Minibinder substitutions against a staphylococcal phosphoribosylglycinamide synthetase C domain

The site on this target, a phosphoribosylglycinamide synthetase C domain-containing protein from Staphylococcus, mixes two kinds of chemistry. Its strands expose aliphatic and aromatic side chains, with charged and polar groups among them and in the adjoining loops. A binder has to cover nonpolar surface while leaving the polar groups either hydrated or paired.

Target sequence, possibly one domain of the protein: DDVVVGVMLASKGYPGSYAKGTKVAGFELNDTYFVSGLRKEDDAFVTSGGRVILALGKGATIEDAQKVAYNNVEKIKSDNLFYRHDIGNKALNK

Starting minibinder, 85 residues: SLALAQYLVVLDAADPNPPPDRPLPGPDGRPITADELRRRIRSGAVQRVAIYRSRLERYGLEPLLDVEAELPEGIVLARRRADAQ

This is the structural model for those sequences.
Amino acid sequence: DDVVVGVMLASKGYPGSYAKGTKVAGFELNDTYFVSGLRKEDDAFVTSGGRVILALGKGATIEDAQKVAYNNVEKIKSDNLFYRHDIGNKALNK
Amino acid sequence: SLALAQYLVVLDAADPNPPPDRPLPGPDGRPITADELRRRIRSGAVQRVAIYRSRLERYGLEPLLDVEAELPEGIVLARRRADAQ
């Protein structure tokens, strides 16, 4: 697993005005996810900033890493995040 | 929270390649200084960092971190060295 792709999930409206305190679930605090604009409130995670969480994918090729990264993005449950769908495509000449 | 402080992302989402002297957001989305970042890494409050390689160098973080991977566009994933105190 020599290739890593990272997809950043951000609060809808960032870098302009955006809501804070919205729920984010479905991820674990492990090597797959780097948290940023999140805070723990009771037993839930809620957004505290514009850039919220970085989801990683690792693989032998860029295409494999890309697929894993977007699978990990899909595990995140939130109504108020967005992300780019084309991370890694430039390296694949798409 | 302390758990969230262990995994710090120091990127500028508004400008993915920001000027090297621009403060970067910390765990709460507010700017964090190089001194504060070094202190948190040394103390163990920050265990993992995603940061531009140029900032890793400018902030003098190499002695405190082991690089685990590099993403496109010069973003480094690193872990606190065991001897970072």

At the start, binder V9 in strand 1 lies against target F34, V35 and S36. Binder R48 and A50 in strand 2 and L77 in strand 4 also meet target F34, while A69 and L71 in strand 3 cover target V4. Binder loops reach target F45 and R51.

All structures and effects described here come from structure prediction, and binding has not been measured. Each step is made on, and compared with, the best design so far, called the reference. Substitutions are always in the binder.

Step 1. L4V, in the N-terminal loop, is predicted to be neutral. The leucine touches target L29, V35 and F45, whereas the shorter valine reaches only F45. The lost contacts therefore seem to contribute little, and the starting design remains the reference.

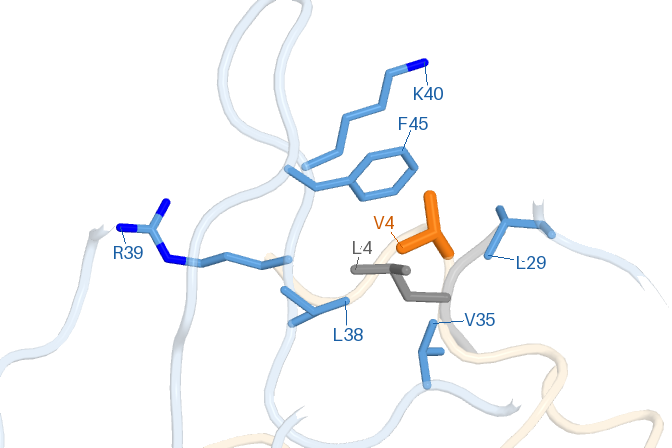
L4V, with the old side chain in gray, the new one in orange and target residues, including L29, V35 and F45, in blue. Throughout, dashed lines are the polar contacts of just the one model drawn; the text follows the consensus of the predictions, so the two can differ.

Step 2. V49L and L71Y together give a predicted loss. In the reference, V49 in strand 2 only grazes target F34, and L71 in strand 3 rests on target V4 and V5. The variant cannot be placed reliably on the target. Both new residues are larger and tyrosine adds a hydroxyl, so crowding is plausible, but neither substitution is isolated and neither is kept.

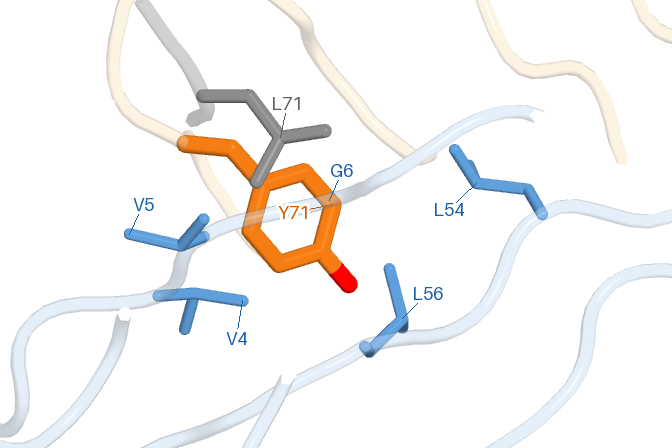
L71Y beside target V4, V5, G6, L54 and L56.

Step 3. With L4D and Y7H, the modelled interface improves greatly. Y7 in strand 1 only brushes target N30, Y33 and V35. Histidine there hydrogen-bonds to target D31 and the backbone of N30, lies against D31 and F34, and pairs its own backbone with that of target V35. Binder D4 gives up the leucine's nonpolar contacts, while binder L2 settles onto target L38, R39 and F45. Elsewhere, binder L11 loses its backbone hydrogen bond to target R51, and binder A50 and L71 ease away from target F34 and V5, respectively. The compact, polar imidazole plausibly suits this edge of the site better than tyrosine, although the gain cannot be divided between the substitutions. Both enter the reference.

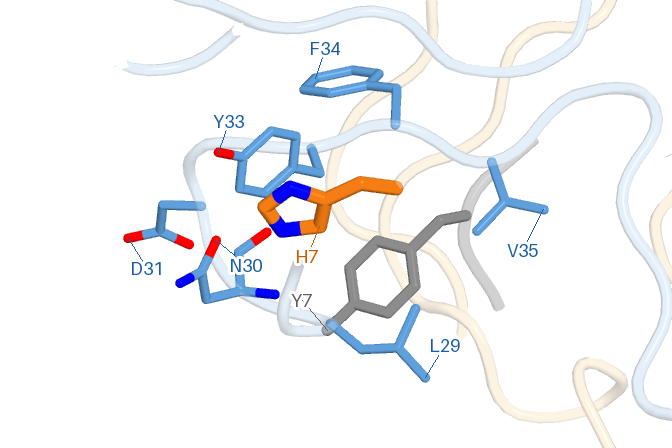
Y7H among target N30, D31, Y33, F34 and V35.

Step 4. R48M, in strand 2, is computed to be favorable. The arginine of the current reference hydrogen-bonds to the backbone of target D31 and leans on F34. Methionine keeps only the F34 contact, and binder H7 gains packing against target N30. A flexible, uncharged side chain may cover the aromatic ring without the cost of partly desolvating a charge. M48 is carried forward.

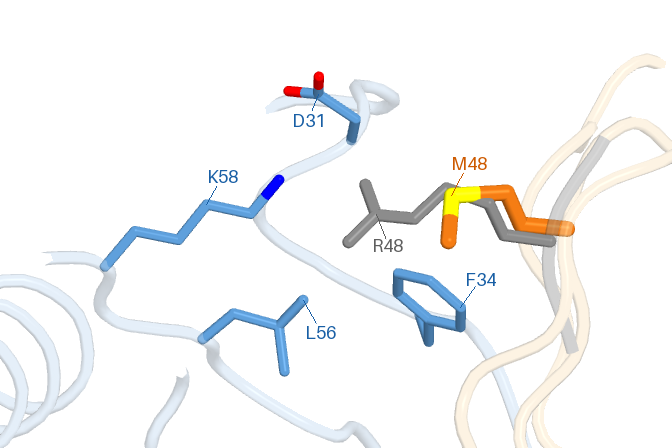
R48M with target D31, F34, L56 and K58.

Step 5. L77K, in strand 4, is predicted to be strongly deleterious. The leucine sits on target F34 and L56, and with lysine no dependable binding arrangement emerges. The likely cause is an ammonium group placed on a nonpolar patch, where it would lose water without adequate compensation. L77 stays.

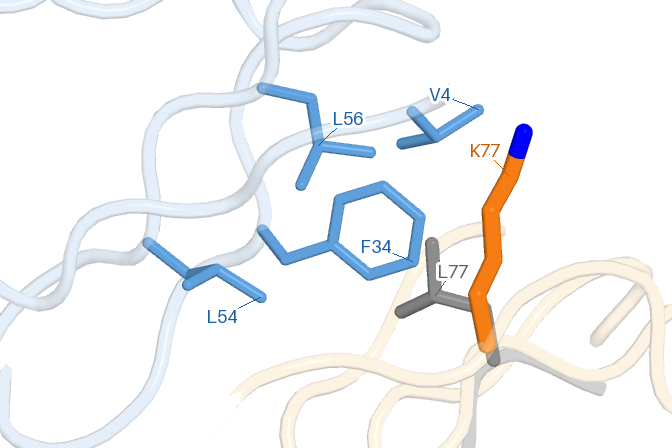
L77K facing target V4, F34, L54 and L56.

Step 6. Combining V46I, M48V and A69E brings a large predicted loss. Loop residue V46 has no lasting target contact in the reference, M48 covers target F34, and A69 meets target V4. The variant's placement is uncertain. Valine may be too short to replace methionine, and glutamate may sit poorly against a nonpolar partner, but these effects cannot be separated. The reference is unchanged.

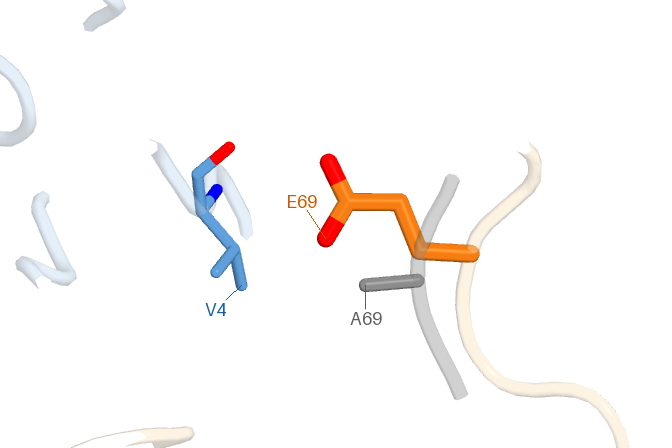
A69E near target V4, with the variant laid onto the earlier design's pose.

Step 7. L77M is expected to hurt considerably. Methionine still touches target F34 and L56, and the only contact lost is between binder H7 and target N30, so the contacts do little to explain the size of the effect. Taken with step 5, the result suggests that this position favors a branched shape as well as nonpolar character. Leucine is retained.

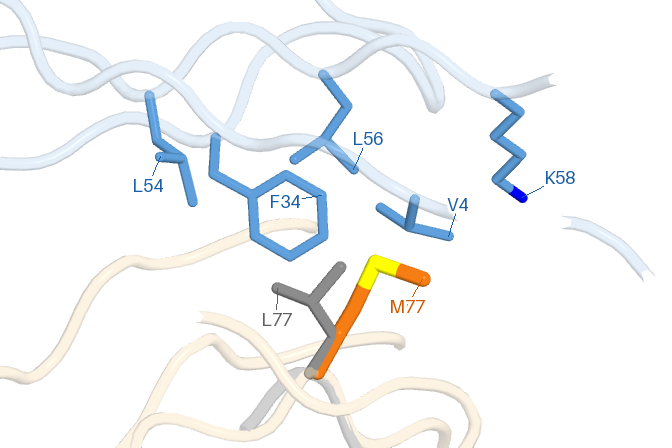
L77M with target F34, L54, L56 and K58.

Step 8. The strand 1 pair H7R and L8E is computed to be highly unfavorable. In the reference, H7 fits against target N30, D31 and F34 and shares a backbone hydrogen bond with V35, while binder L8 only skims target F34 and V35. The variant has no well-defined position on the target. Arginine may be too long for the histidine's niche, or glutamate may bring charge too near nonpolar surface. Both are discarded.

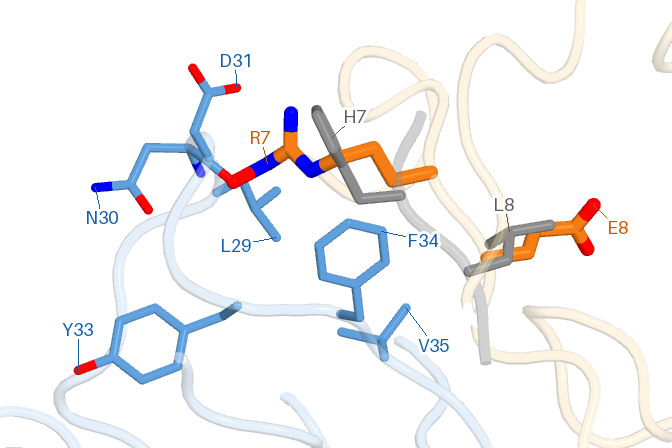
H7R and L8E alongside target N30, D31, F34 and V35.

Step 9. With L8F alone, the modelled interface deteriorates sharply. Phenylalanine, like leucine, makes only marginal contact with target F34 and V35. Binder H7 loses its packing on target N30, binder A50 gains contact with F34, and binder R79 is no longer close to the like charge of target K58. These mixed changes do not account for so large a loss, though the ring might disturb how strand 1 sits. The reference keeps L8.

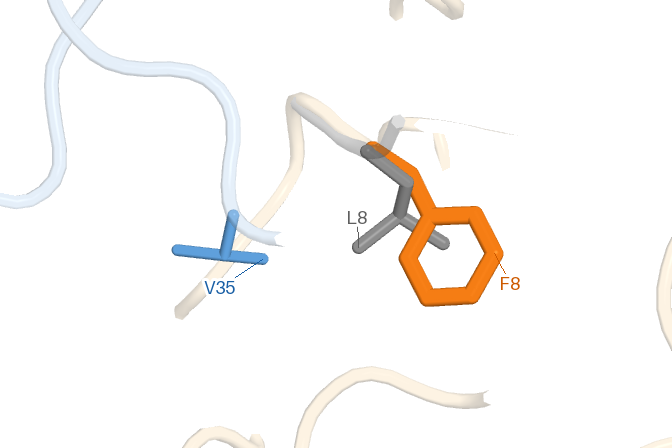
L8F next to target V35.

Step 10. G26R, G29A and A50V are together predicted to be very deleterious. In the reference, loop residue G26 lightly touches target S36, G29 lies near target L38, R39 and S48, and A50 in strand 2 grazes target F34 and L54. No trustworthy complex is obtained for the variant. Each substitution adds bulk close to the target, and replacing glycine also restricts the backbone, so several causes are possible. None is adopted.

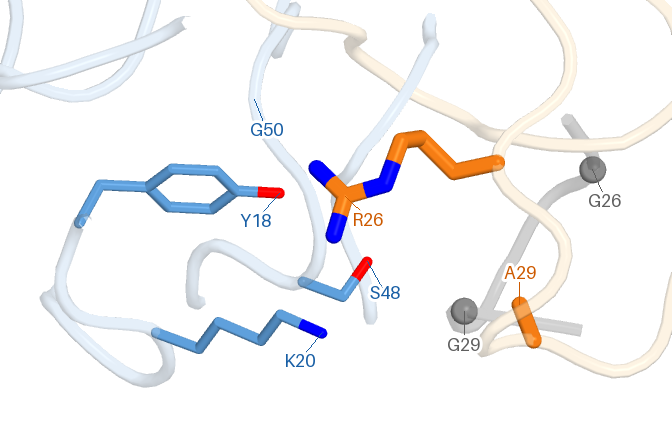
G26R and G29A near target Y18, K20, S48 and G50, with the variant laid onto the earlier design's pose.

Step 11. L11F, in the loop after strand 1, produces a large predicted loss. Leucine rests against target R51, and phenylalanine keeps that contact while also reaching target M8. However, binder D28 loses its packing on target R39. The larger ring may gain local contact at the expense of fit elsewhere, and L11 is retained.

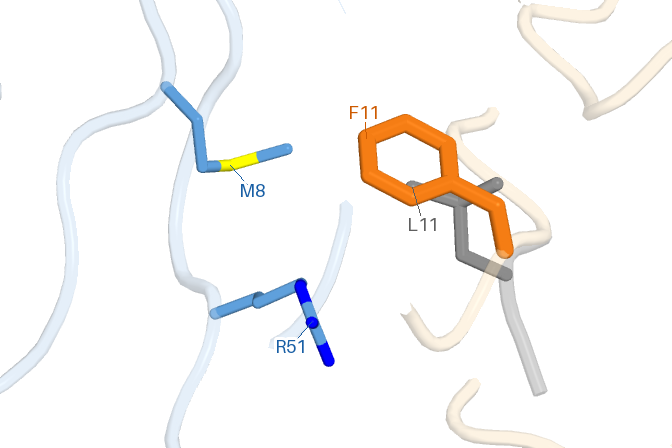
L11F with target M8 and R51.

Step 12. A13D, E62A and P72D are jointly predicted to be beneficial. Loop positions 13 and 62 have no persistent target contact in either the reference or the variant. In strand 3, D72 just reaches target I87 and G88, where proline made no stable contact. Elsewhere, binder L11 regains its backbone hydrogen bond to target R51, and binder A50 again packs against target F34. The benefit may be indirect, through backbone conformation or a more negative surface, and cannot be assigned to one substitution. All three join the reference.

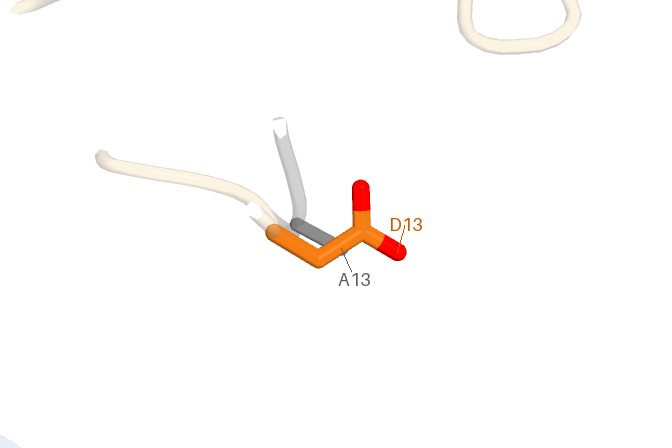
A13D, with no target residue close enough to be drawn.

Step 13. With H7N, P27R and G29H, the modelled interface deteriorates markedly. Asparagine keeps the contact with target F34 and the backbone pairing with V35, and it hydrogen-bonds to D31 and the backbone of N30. In the binder loop, R27 loses proline's light contact with target V35, S36 and L38, and H29 lacks glycine's backbone hydrogen bond to target S48. The binder shifts, and its L2 leaves target L38, R39 and F45. Because position 7 stays engaged, the loop substitutions are the likelier cause, though this is not tested separately. The reference stands.

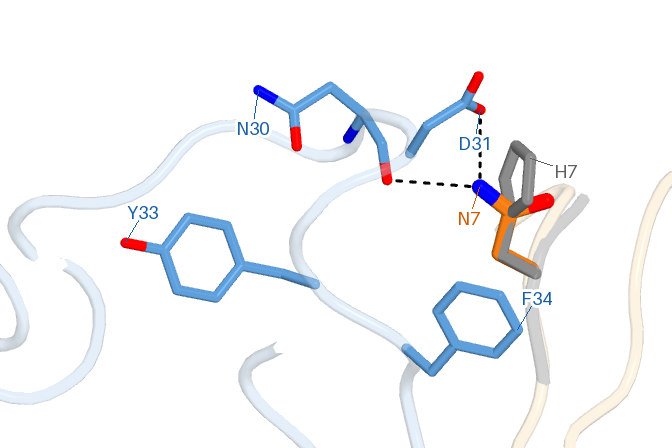
H7N among target N30, D31, Y33 and F34.

Step 14. L77I leaves the prediction essentially unchanged. Isoleucine covers target F34 and L56 as leucine does. Binder H7 gains a hydrogen bond to the backbone of target N30, while binder A50 loses its packing on F34. Since lysine and methionine both fare poorly here, the result supports a preference for a branched aliphatic side chain. The reference keeps leucine.

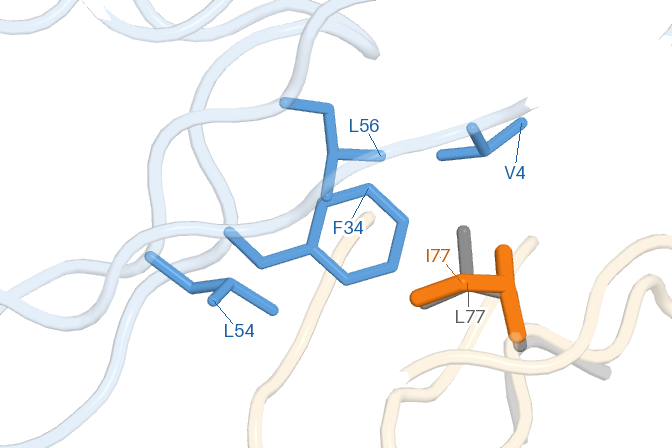
L77I against target V4, F34, L54 and L56.

Step 15. D12F with Y52I is expected to hurt. Loop position 12 stays at the fringe of target R51, and position 52 in strand 2 loses its slight contact with that residue. Binder L11 also loses its backbone hydrogen bond to R51. New hydrogen bonds from binder D28 and D72 to the backbones of target K40 and G88, respectively, evidently do not compensate. Removing a carboxylate and a tyrosine may leave the arginine in less suitable surroundings. Neither substitution is kept.

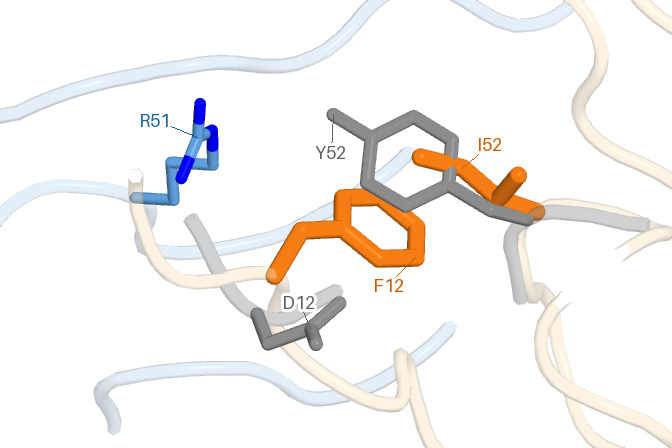
D12F and Y52I near target R51.

Step 16. D28A and E70R are computed to be strongly unfavorable. In the loop, alanine preserves the backbone pairing with target L38 and the contact with R39, and it adds a backbone hydrogen bond to target S48. Position 70 in strand 3 only grazes target V4 with either side chain. Binder H7 and D72 gain hydrogen bonds to target D31 and the G88 backbone, respectively, so the contacts do not explain the loss. Both substitutions make the binder more positive, which may be costly at a site containing target R39, K40, R51 and R84. They are not carried forward.

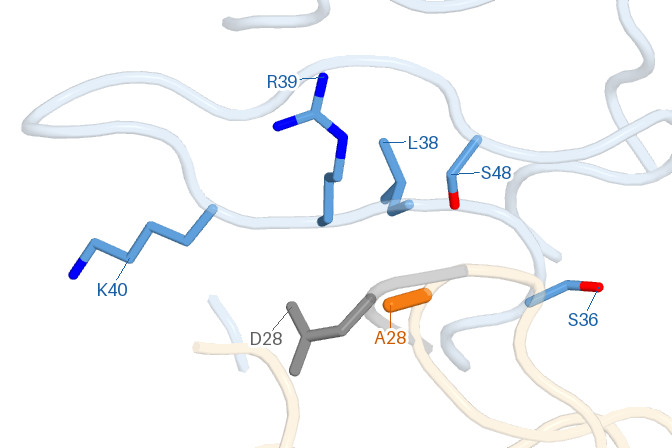
D28A with target S36, L38, R39, K40 and S48.

The best design overall is the reference from step 12. It carries L4D, Y7H, A13D, R48M, E62A and P72D, and shows a large predicted gain over the start, with a confidently modelled interface.

Final sequence: SLADAQHLVVLDDADPNPPPDRPLPGPDGRPITADELRRRIRSGAVQMVAIYRSRLERYGLAPLLDVEAELDEGIVLARRRADAQ

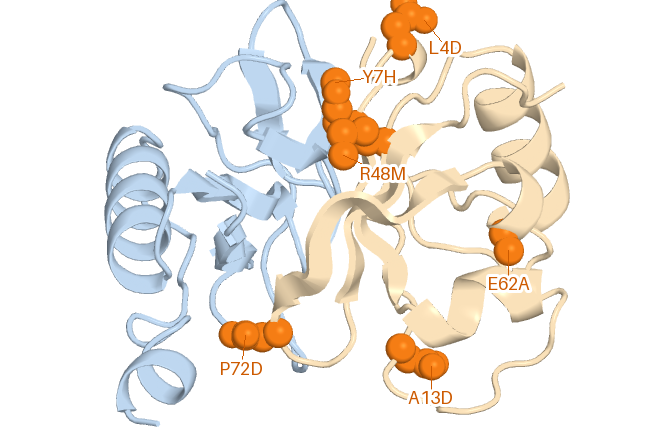
The final complex, with the target in pale blue, the binder in pale orange and side chains that differ from the start as orange spheres.

The predictions favor a nonpolar center built around target F34, covered by binder V9, M48, A50 and L77. Methionine is preferred to arginine at position 48, and position 77, which also meets target L56, does best with leucine or isoleucine. Binder A69 and L71 extend this surface over target V4, binder A5 touches target V35, and binder L2 covers target L29, L38, R39 and F45.

Around that center, the favored design relies on backbone hydrogen bonds and polar side chains. Binder H7 and V9 pair with the backbone of target V35, with the compact histidine beside target N30 and D31. The backbones of binder L11, D28 and G29 bond to target R51, L38 and S48, respectively, and binder E73 forms a salt bridge with target R84.

The clearest things to avoid in the binder are lysine or methionine at 77 and phenylalanine at 8 or 11, each predicted to be strongly deleterious on its own. On the weaker evidence of combined substitutions, the predictions also favor keeping glycine at 26 and 29, keeping the residues over target V4 aliphatic, and preserving the acidic side chains at 12, 28 and 70.